# Minibinder design against a Frankiaceae S-adenosyl methyltransferase

Target sequence, an S-adenosyl methyltransferase from Frankiaceae or possibly one domain of it: MPSVDPDDRLPWQASEFMFGLGGLDVGRAQSARIFNYLLGGKDNFPVDREVGDSALSVFPSLGVLAWESQAFMRRAVAYLARAGFRQFLEIGVGLPVRRNLHDVAQRINPAATVVYVDHDPMVVLHARALLTCRPPGWTGVAQGDLRDPSGILAQPALACFAPDEPVVLSLIGVLPFLADAHDPYGVVATLLAGLPAGSAVMLTHLTGDQAPEPVGQLVGVYEAAGIPVQARSRAEVAGFLGGLELLGPGLVSCQRWHPAPADLAELTDLVASPTDGEVSCYGVVARA

Starting binder, 85 residues: GKEEIIKEIEEAFEILMKKYSSLAEDVKEEIEIRFNRMVSAYRSGNLTPEETLQFLYIVASHEPESREFWLDLFEAAYEIFEKHA

Backbone model:
Amino acid sequence: MPSVDPDDRLPWQASEFMFGLGGLDVGRAQSARIFNYLLGGKDNFPVDREVGDSALSVFPSLGVLAWESQAFMRRAVAYLARAGFRQFLEIGVGLPVRRNLHDVAQRINPAATVVYVDHDPMVVLHARALLTCRPPGWTGVAQGDLRDPSGILAQPALACFAPDEPVVLSLIGVLPFLADAHDPYGVVATLLAGLPAGSAVMLTHLTGDQAPEPVGQLVGVYEAAGIPVQARSRAEVAGFLGGLELLGPGLVSCQRWHPAPADLAELTDLVASPTDGEVSCYGVVARA
Amino acid sequence: GKEEIIKEIEEAFEILMKKYSSLAEDVKEEIEIRFNRMVSAYRSGNLTPEETLQFLYIVASHEPESREFWLDLFEAAYEIFEKHA
Repeated sequence: MPSVDPDDRLPWQASEFMFGLGGLDVGRAQSARIFNYLLGGKDNFPVDREVGDSALSVFPSLGVLAWESQAFMRRAVAYLARAGFRQFLEIGVGLPVRRNLHDVAQRINPAATVVYVDHDPMVVLHARALLTCRPPGWTGVAQGDLRDPSGILAQPALACFAPDEPVVLSLIGVLPFLADAHDPYGVVATLLAGLPAGSAVMLTHLTGDQAPEPVGQLVGVYEAAGIPVQARSRAEVAGFLGGLELLGPGLVSCQRWHPAPADLAELTDLVASPTDGEVSCYGVVARA
Repeated sequence: GKEEIIKEIEEAFEILMKKYSSLAEDVKEEIEIRFNRMVSAYRSGNLTPEETLQFLYIVASHEPESREFWLDLFEAAYEIFEKHA
């Protein structure tokens, strides 16, 4: 960042304030910043936009995937909040949007507690600045790496959770960035084992099942940018959920995941739903 | 105190919004939303003075259309925090 514009007006003392943003690299694209660009946001750098444009050239409906994954998150949160869940842990939150997880949860349960975790220091800083809420609701933000689930579970921000109440683990579009070599099944199992009895998981996951060639090319664009990503089949995604009870319509393309019948009237307003291939993203909610 | 710091930062914000009144309306709306959320976060203790300055700096670095606005606000906030340190 400081070396990007030598004519920058930034005060020479400002560089000391950037020391707390260890790991920020504006010269390399990052998944959260690319996703921000795809959703029409401005919290991204030229390198992120170049990768996003390349990704769109090979998978033109990638913006639909991004929006439908977010729409799934909102529906799943509402369903679980109505079912009485009041504590949510979102890992891989990405850069803030207009309606975030806590906005949905706290509309239903005003005292709901949400902890956001992300490894990207830019995401963490933006979350601390922008993801505030009004009492009795509560939000917390921590920097953590999904590859270190025990480290996430040990974060001080999680102390806001009542220890005997279930937690919803939210993994929206983050597991594809955790390749099999990093044992993503073990990561999810560790996270769930560290949460109270009756806890739930909700997730979305990139898949090549319906559009294998465009998704394969998308993966190639990300890999060429230095961002390993792994699409997974329905069976592979189901592997994250072993021993859990699938809720709602189960494991489906995320645009087709709709909660209990009480919400069906809202579904009739979604006349022009995208195809499974355009979305290429599974969604699922499950509980222990 | 914290409320005096906030008042001074808000006064600086109003001056800068006038200085940069020629920015596109959607850019000015986004500035206002982000500023108001940032101030709320500082008031509630979610941001320290250092984190507030870091947020202003990083936003300036990735928003070319409003870069000069955010840099001016960063400089003003830096001086205000230093004055009250």

The site was mostly helical. Target L125, H126, A129 and L130 formed a largely nonpolar patch, which continued through M122 and L21 to M18, F17 and L10. Around it lay the target's charged R9, R128, K42 and D43. The binder laid its third helix across the nonpolar surface, with Q54, F55, Y57 and I58 in the middle. Its second helix reached target D43 and L130, and its fourth ran past target R9 and L10.

All structures and binding changes here were computed by a model, not measured. Each variant was made from the best design up to that point, called the baseline, and compared with it.

Variant 1. Introduced into the starting binder, Q54L was a predicted setback for binding. Binder Q54, in helix 3, had lain against target F17 and L125 while hydrogen bonding to the F17 backbone. Leucine kept both nonpolar contacts and added target L21, but its side chain cannot form a hydrogen bond. The extra hydrophobic contact apparently did not make up for leaving a backbone group without its partner. Q54 was retained.

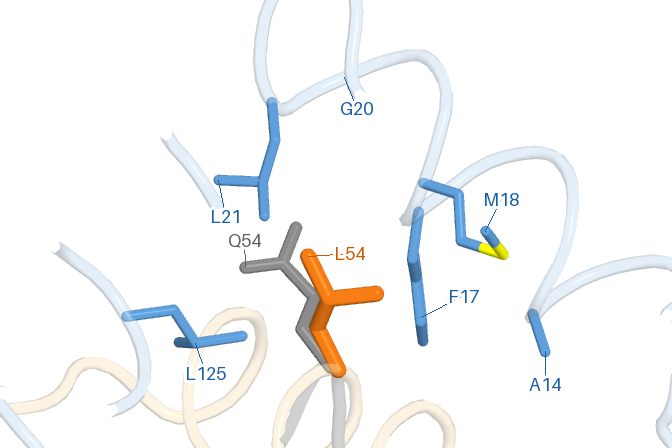
Q54L near target F17, M18, L21 and L125, with the old side chain in gray, the new one in orange and target residues in blue. The close-ups each come from a single predicted structure, whose polar contacts are dashed; the text counts only contacts that most of the models share.

Variant 2. The model suggested that E30Q/D72E left affinity for the target far lower than before. Binder E30, in helix 2, had only grazed target K42, and glutamine made no lasting contact. Binder D72, in helix 4, had formed a salt bridge with target R9, which glutamate lost despite carrying the same charge. One extra methylene may have misplaced the carboxylate, although the two substitutions were not tested separately. Neither was kept.

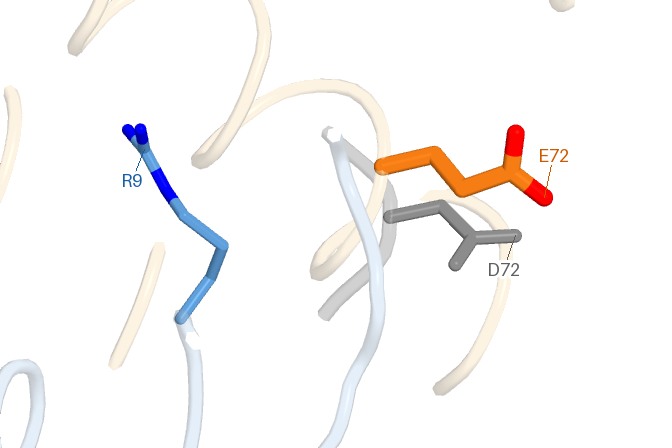
D72E beside target R9.

Variant 3. With E68Y/L71I introduced, the computed verdict for binding was impairment. Both positions lay in helix 4. Binder E68 had paired with target R9, whereas the uncharged tyrosine only brushed target D5. Binder L71 had touched target R9 and L10, and isoleucine, which branches closer to the backbone, reached only L10. Both substitutions thus withdrew a contact from R9, a plausible cause of the decline. The starting design remained the baseline.

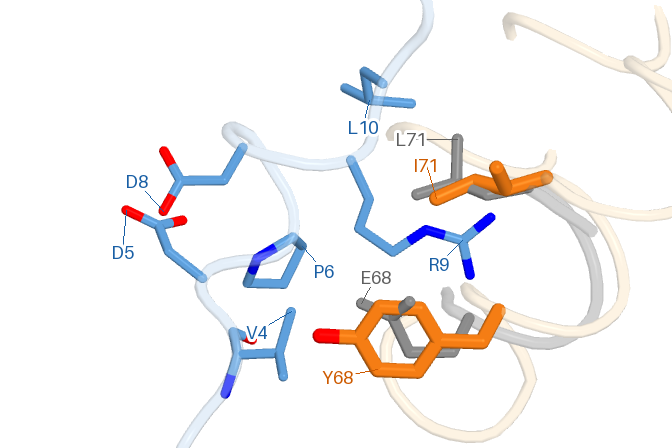
E68Y/L71I with target D5, R9 and L10.

Variant 4. H62T was a predicted improvement for binding. Binder H62, at the end of helix 3, had hydrogen bonded to target D43, H126 and the K42 backbone, and had pressed against D43, F45 and M122. The smaller threonine touched only F45. Elsewhere, binder R37 gained a hydrogen bond to the target L130 backbone, Q54 gained one to the F19 backbone and Y57 reached S15, while binder L53 and Q54 lost their nonpolar contacts with F17.

The local losses did not explain the gain. Possibly the histidine ring had been crowded, and removing it let the binder settle differently. A long roster of contacts was evidently no proof that a residue suited its position. H62T entered the baseline.

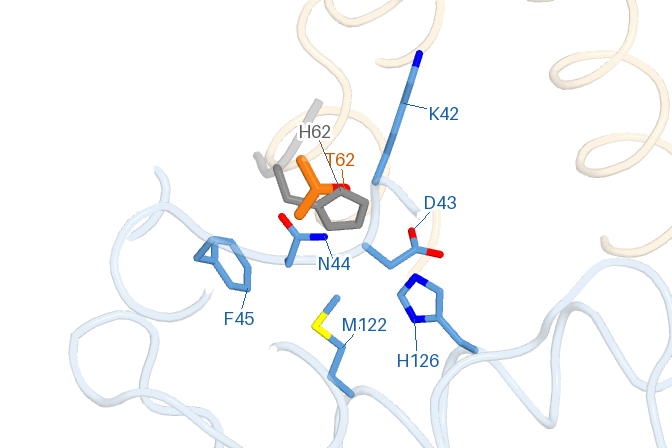
H62T among target K42, D43, F45, M122 and H126.

Variant 5. The model suggested that E30D left affinity about where it was. In this baseline binder E30 had no consistent contact with the target. The shorter aspartate formed a salt bridge with target K42, and binder E63 also came to rest against that lysine. Ion pairs at an exposed rim compete with water and often contribute little, which may be why this one brought no clear benefit. E30 stayed.

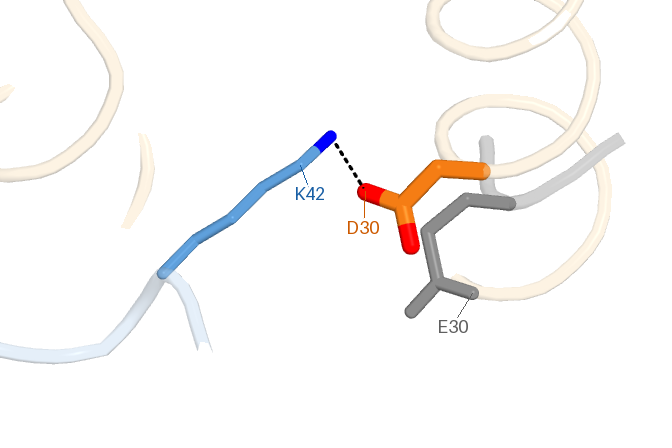
E30D beside target K42.

Variant 6. When I33Y/N46Q was introduced, the predicted verdict for binding was improvement. Binder I33, in helix 2, had made no stable contact, but tyrosine extended to target R98, whose side chain can lie favorably against an aromatic ring. Binder N46, in the loop before helix 3, had only skimmed target R128 and T132. The longer glutamine lay along R128 and hydrogen bonded to its backbone.

Binder E30 also gained a salt bridge with target R98, and R37 a hydrogen bond to the T132 backbone, while Y57 lost touch with target L10, W12 and S15. Greater reach on this side of the site probably helped, though neither substitution could be credited alone. Both were carried forward with H62T.

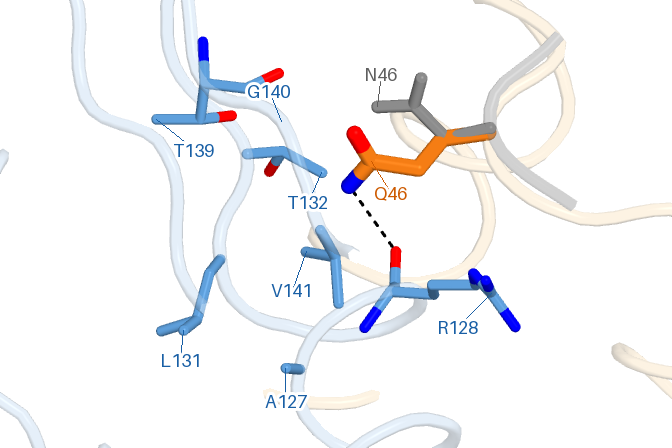
N46Q near target R128, L131 and T132.

Variant 7. Q54K/F55H was a large setback for predicted binding. Lysine at binder position 54 left target F17 and L125 for M18 and F19, and hydrogen bonded to the backbone of M18 instead of F17. Binder F55 had covered target L125, H126, A129 and L130, and the smaller, more polar histidine no longer reached L130. Placing a charge and a polar ring in the hydrophobic center was probably costly. Contacts gained with target R9 and L10 did not rescue the variant, and it was dropped.

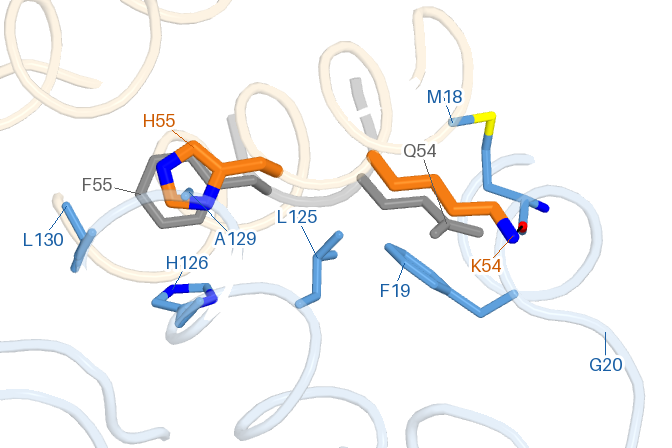
Q54K/F55H with target M18, F19, L125, H126, A129 and L130.

Variant 8. According to the model, Y33K/S61E left affinity much lower than before. Lysine at binder position 33 lost the tyrosine's contact with target R98. The binder's E30 salt bridge to R98 and its R37 hydrogen bond to the T132 backbone also disappeared, although helix 4 gained contacts with target R9 and L10. At position 61 in helix 3, serine and glutamate alike only brushed target F45. The lysine may have been repelled by R98, or the glutamate may have been poorly accommodated near a nonpolar ring. The baseline was unchanged.

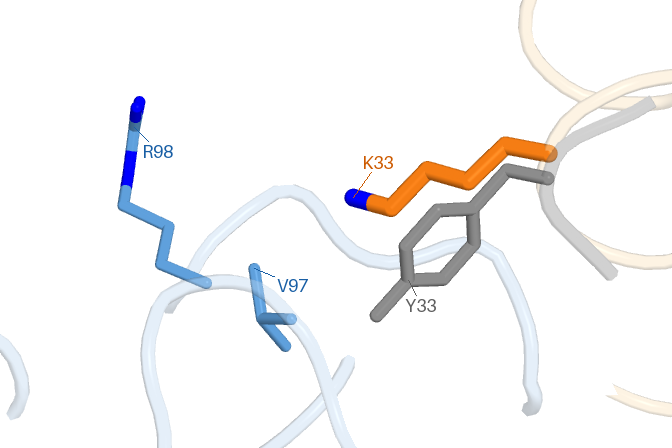
Y33K near target V97 and R98.

Variant 9. For R37E/F55L, the computed verdict was severe impairment. Binder R37, in helix 2, had hydrogen bonded to the backbones of target L130 and T132, whereas glutamate kept only the side-chain contact with L130. Leucine at binder position 55 held target L125 and H126 but fell short of A129 and L130. Among other shifts, binder R34 lost L130, I58 lost H126 and Q46 lost its hydrogen bond to the R128 backbone. Leucine may have been too small to fill the patch, though the charge reversal could also have contributed. Neither substitution was kept.

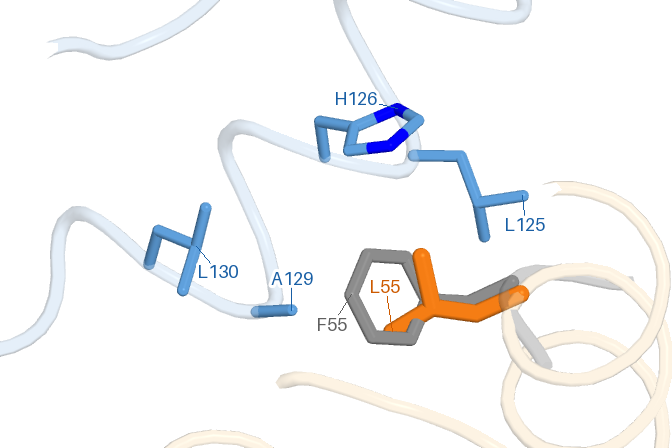
F55L against target L125, H126, A129 and L130.

Variant 10. Introduced into the baseline, F55S/I58V was a major predicted setback. The model could not place this variant on the target with confidence, so its contacts were unknown. In the baseline, binder F55 and I58 sat about a turn apart on helix 3, with I58 touching target L21, M122 and H126. Shrinking both presumably removed much of the central hydrophobic surface. The variant was discarded.

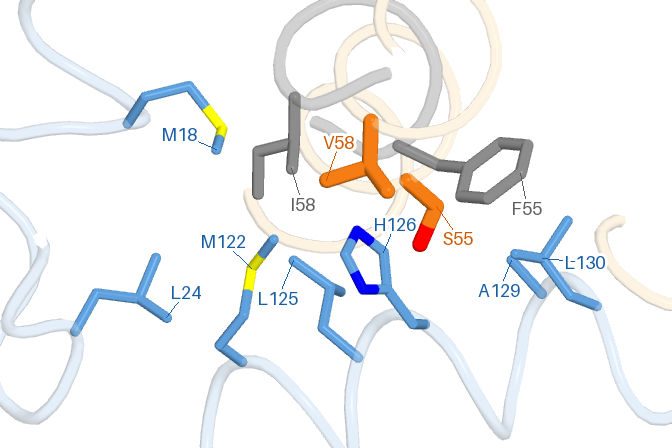
F55S/I58V with target M122, L125, H126, A129 and L130.

Variant 11. The model suggested that F55V/L71F left affinity far below the baseline. Valine at binder position 55 retained target L125 and A129 but lost H126 and L130. Binder L71 was by then only marginally in touch with target L10, and phenylalanine found no regular partner. Poorer coverage by the small valine was the likelier explanation, though an effect of F71 on the binder's own fold could not be excluded. Both original residues stayed.

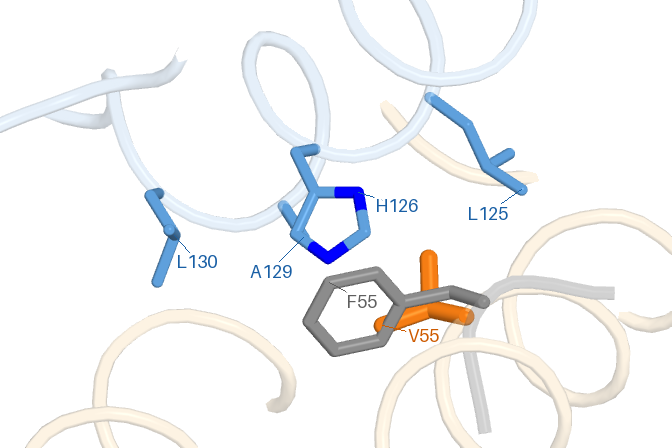
F55V against target L125, H126, A129 and L130.

Variant 12. With R37L introduced, the predicted verdict for binding was essentially no change. Leucine gave up the arginine's hydrogen bonds to the backbones of target L130 and T132, but made nonpolar contact with both residues. Either the hydrogen bonds were worth little or the new packing replaced them. This suggested that variant 9 had suffered from its new negative charge or from F55L, more than from the loss of arginine itself. R37 remained in the baseline.

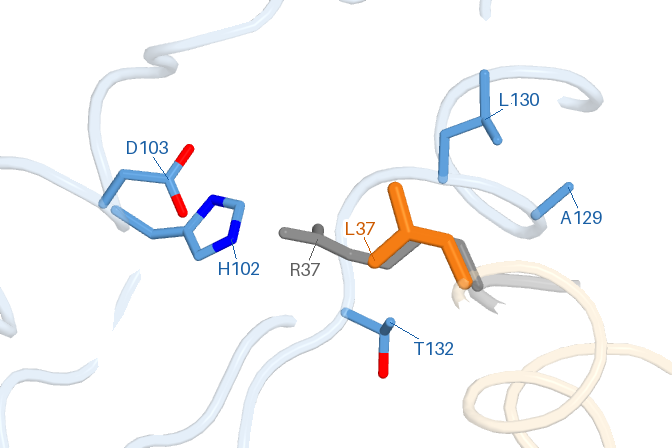
R37L near target A129, L130 and T132.

Variant 13. R34F was a large setback for modelled binding. Binder R34, in helix 2, had both leaned on target L130 and formed a salt bridge with D43. Phenylalanine preserved the L130 contact but offered the aspartate no charge partner. New contacts from binder Y57, E68 and F74 to target L10, R9 and A14, respectively, did not compensate. As a single substitution, this showed that position 34 mattered in the model, most likely through its pairing with D43. R34 was retained.

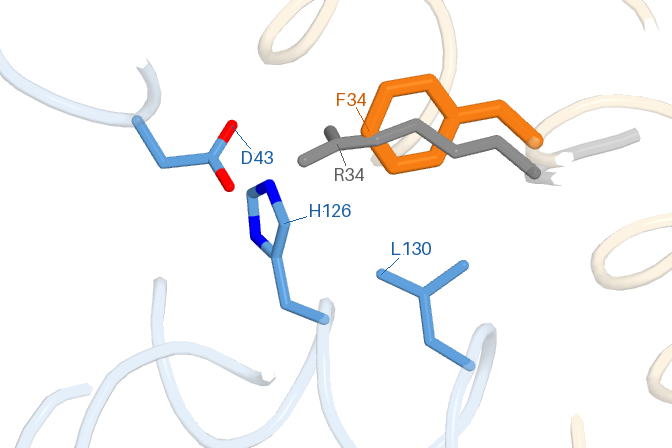
R34F with target D43, H126 and L130.

Variant 14. The model suggested that R34Q/I58M left affinity far lower than before, and it found no reliable bound arrangement. Glutamine removed the binder charge that had paired with target D43. Methionine replaced the compact, branched I58 with a longer and more flexible chain where the baseline met target L21, M122 and H126. The missing charge was consistent with variant 13, but the methionine's share was unknown. Neither substitution was adopted.

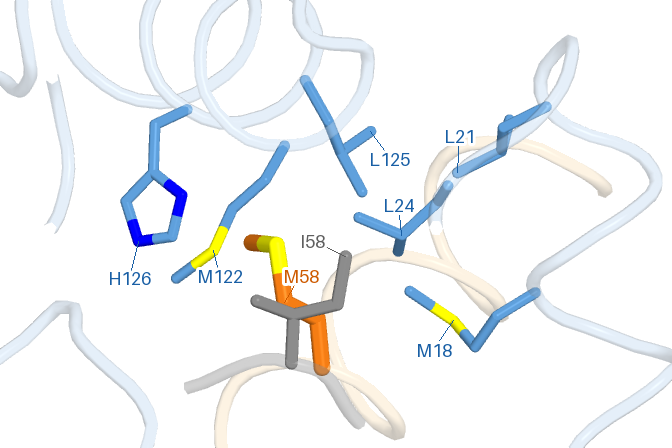
I58M near target L21, M122 and H126.

Variant 15. When L47Y/E51R was introduced, the computed verdict was strong impairment, and the binder's position on the target was uncertain. In the baseline, the binder's loop residue L47 rested on target R128 and A129, while E51 in helix 3 touched L125 and formed a salt bridge with R128. Arginine would have put a like charge beside R128, and tyrosine may have been too bulky for the leucine's place. The variant was set aside.

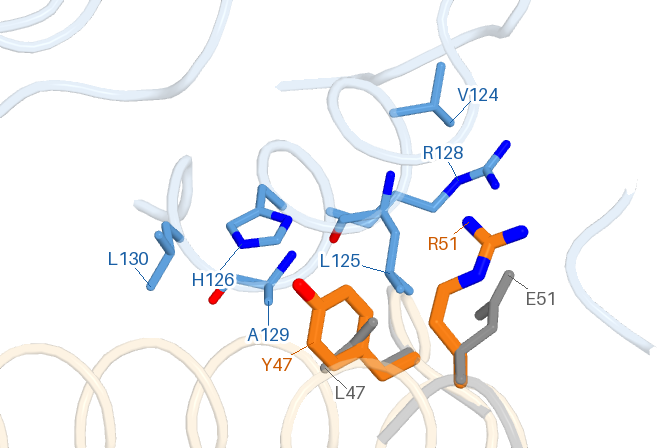
L47Y/E51R near target L125, R128 and A129, with the variant laid onto the baseline's pose.

Variant 16. Introduced on its own, E51A was a roughly neutral change for predicted binding. Alanine lost the salt bridge with target R128 and scarcely reached L125. Meanwhile binder E68 and L71 regained target R9, and Y57 regained L10. The R128 salt bridge therefore seemed dispensable, and its loss alone was unlikely to explain variant 15. Removing a favorable charge can cost much less than reversing it. The baseline kept E51.

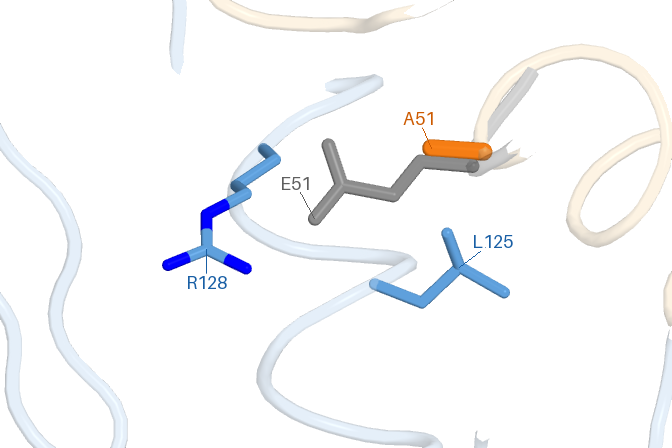
E51A beside target L125 and R128.

Variant 17. The model suggested that E50P left affinity about where it was. Binder E50 had made only glancing contact with target F17. Proline had no persistent contact, and binder I58 picked up target M18. Proline usually disrupts helices, but position 50 lay near the start of helix 3, where its missing backbone NH would matter little. The substitution was not carried forward.

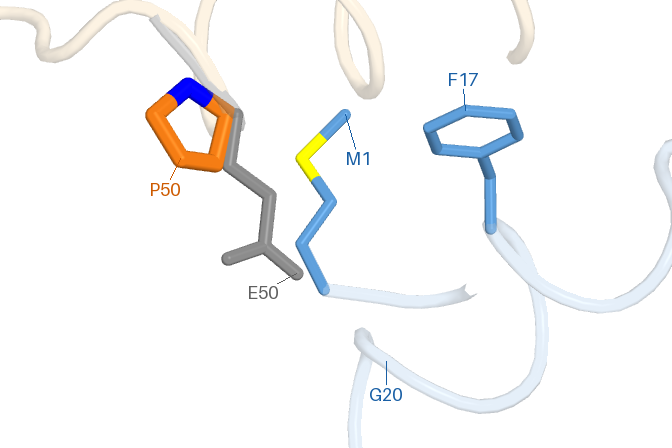
E50P near target F17 and G20.

The best design overall was variant 6, which carried I33Y/N46Q/H62T. Its predicted binding was far better than that of the starting binder, and its interface was modelled with confidence.

Final sequence: GKEEIIKEIEEAFEILMKKYSSLAEDVKEEIEYRFNRMVSAYRSGQLTPEETLQFLYIVASTEPESREFWLDLFEAAYEIFEKHA

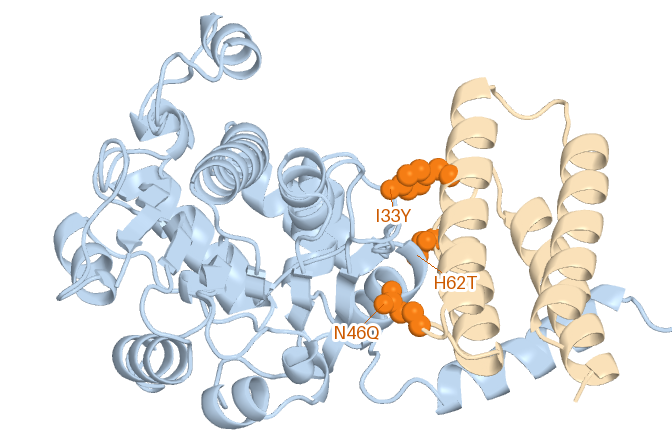
The whole final complex, with the target in pale blue, the binder in pale orange and the side chains that differ from the start as orange spheres.

The predictions favored a hydrophobic center on helix 3. Binder F55 covered target L125, H126, A129 and L130, with I58 beside it against L21, M122 and H126. Every variant with a smaller or more polar residue at 55, or a replacement at 58, fared much worse, although each carried a second substitution. Binder Y57, F74 and Y78 extended the contact across the target's L10 to M18 stretch but were never varied.

Around that center, the model favored a positive R34 opposite target D43 and a glutamine at 54 able to hydrogen bond to the F17 backbone. It preferred the small threonine to histidine at 62, next to target F45. It also favored the pair of an aromatic Y33 against target R98 and a Q46 long enough to reach the R128 backbone. Binder positions 30, 37, 50 and 51 were more forgiving, accepting aspartate, leucine, proline and alanine, respectively, without a clear predicted gain or loss.

The predictions argued most directly against nonpolar replacements for R34 or Q54. Less certainly, because the evidence came from paired substitutions, they argued against shrinking the hydrophobic center, placing positive charges beside target R98 or R128, and stripping helix 4 of its contacts with target R9.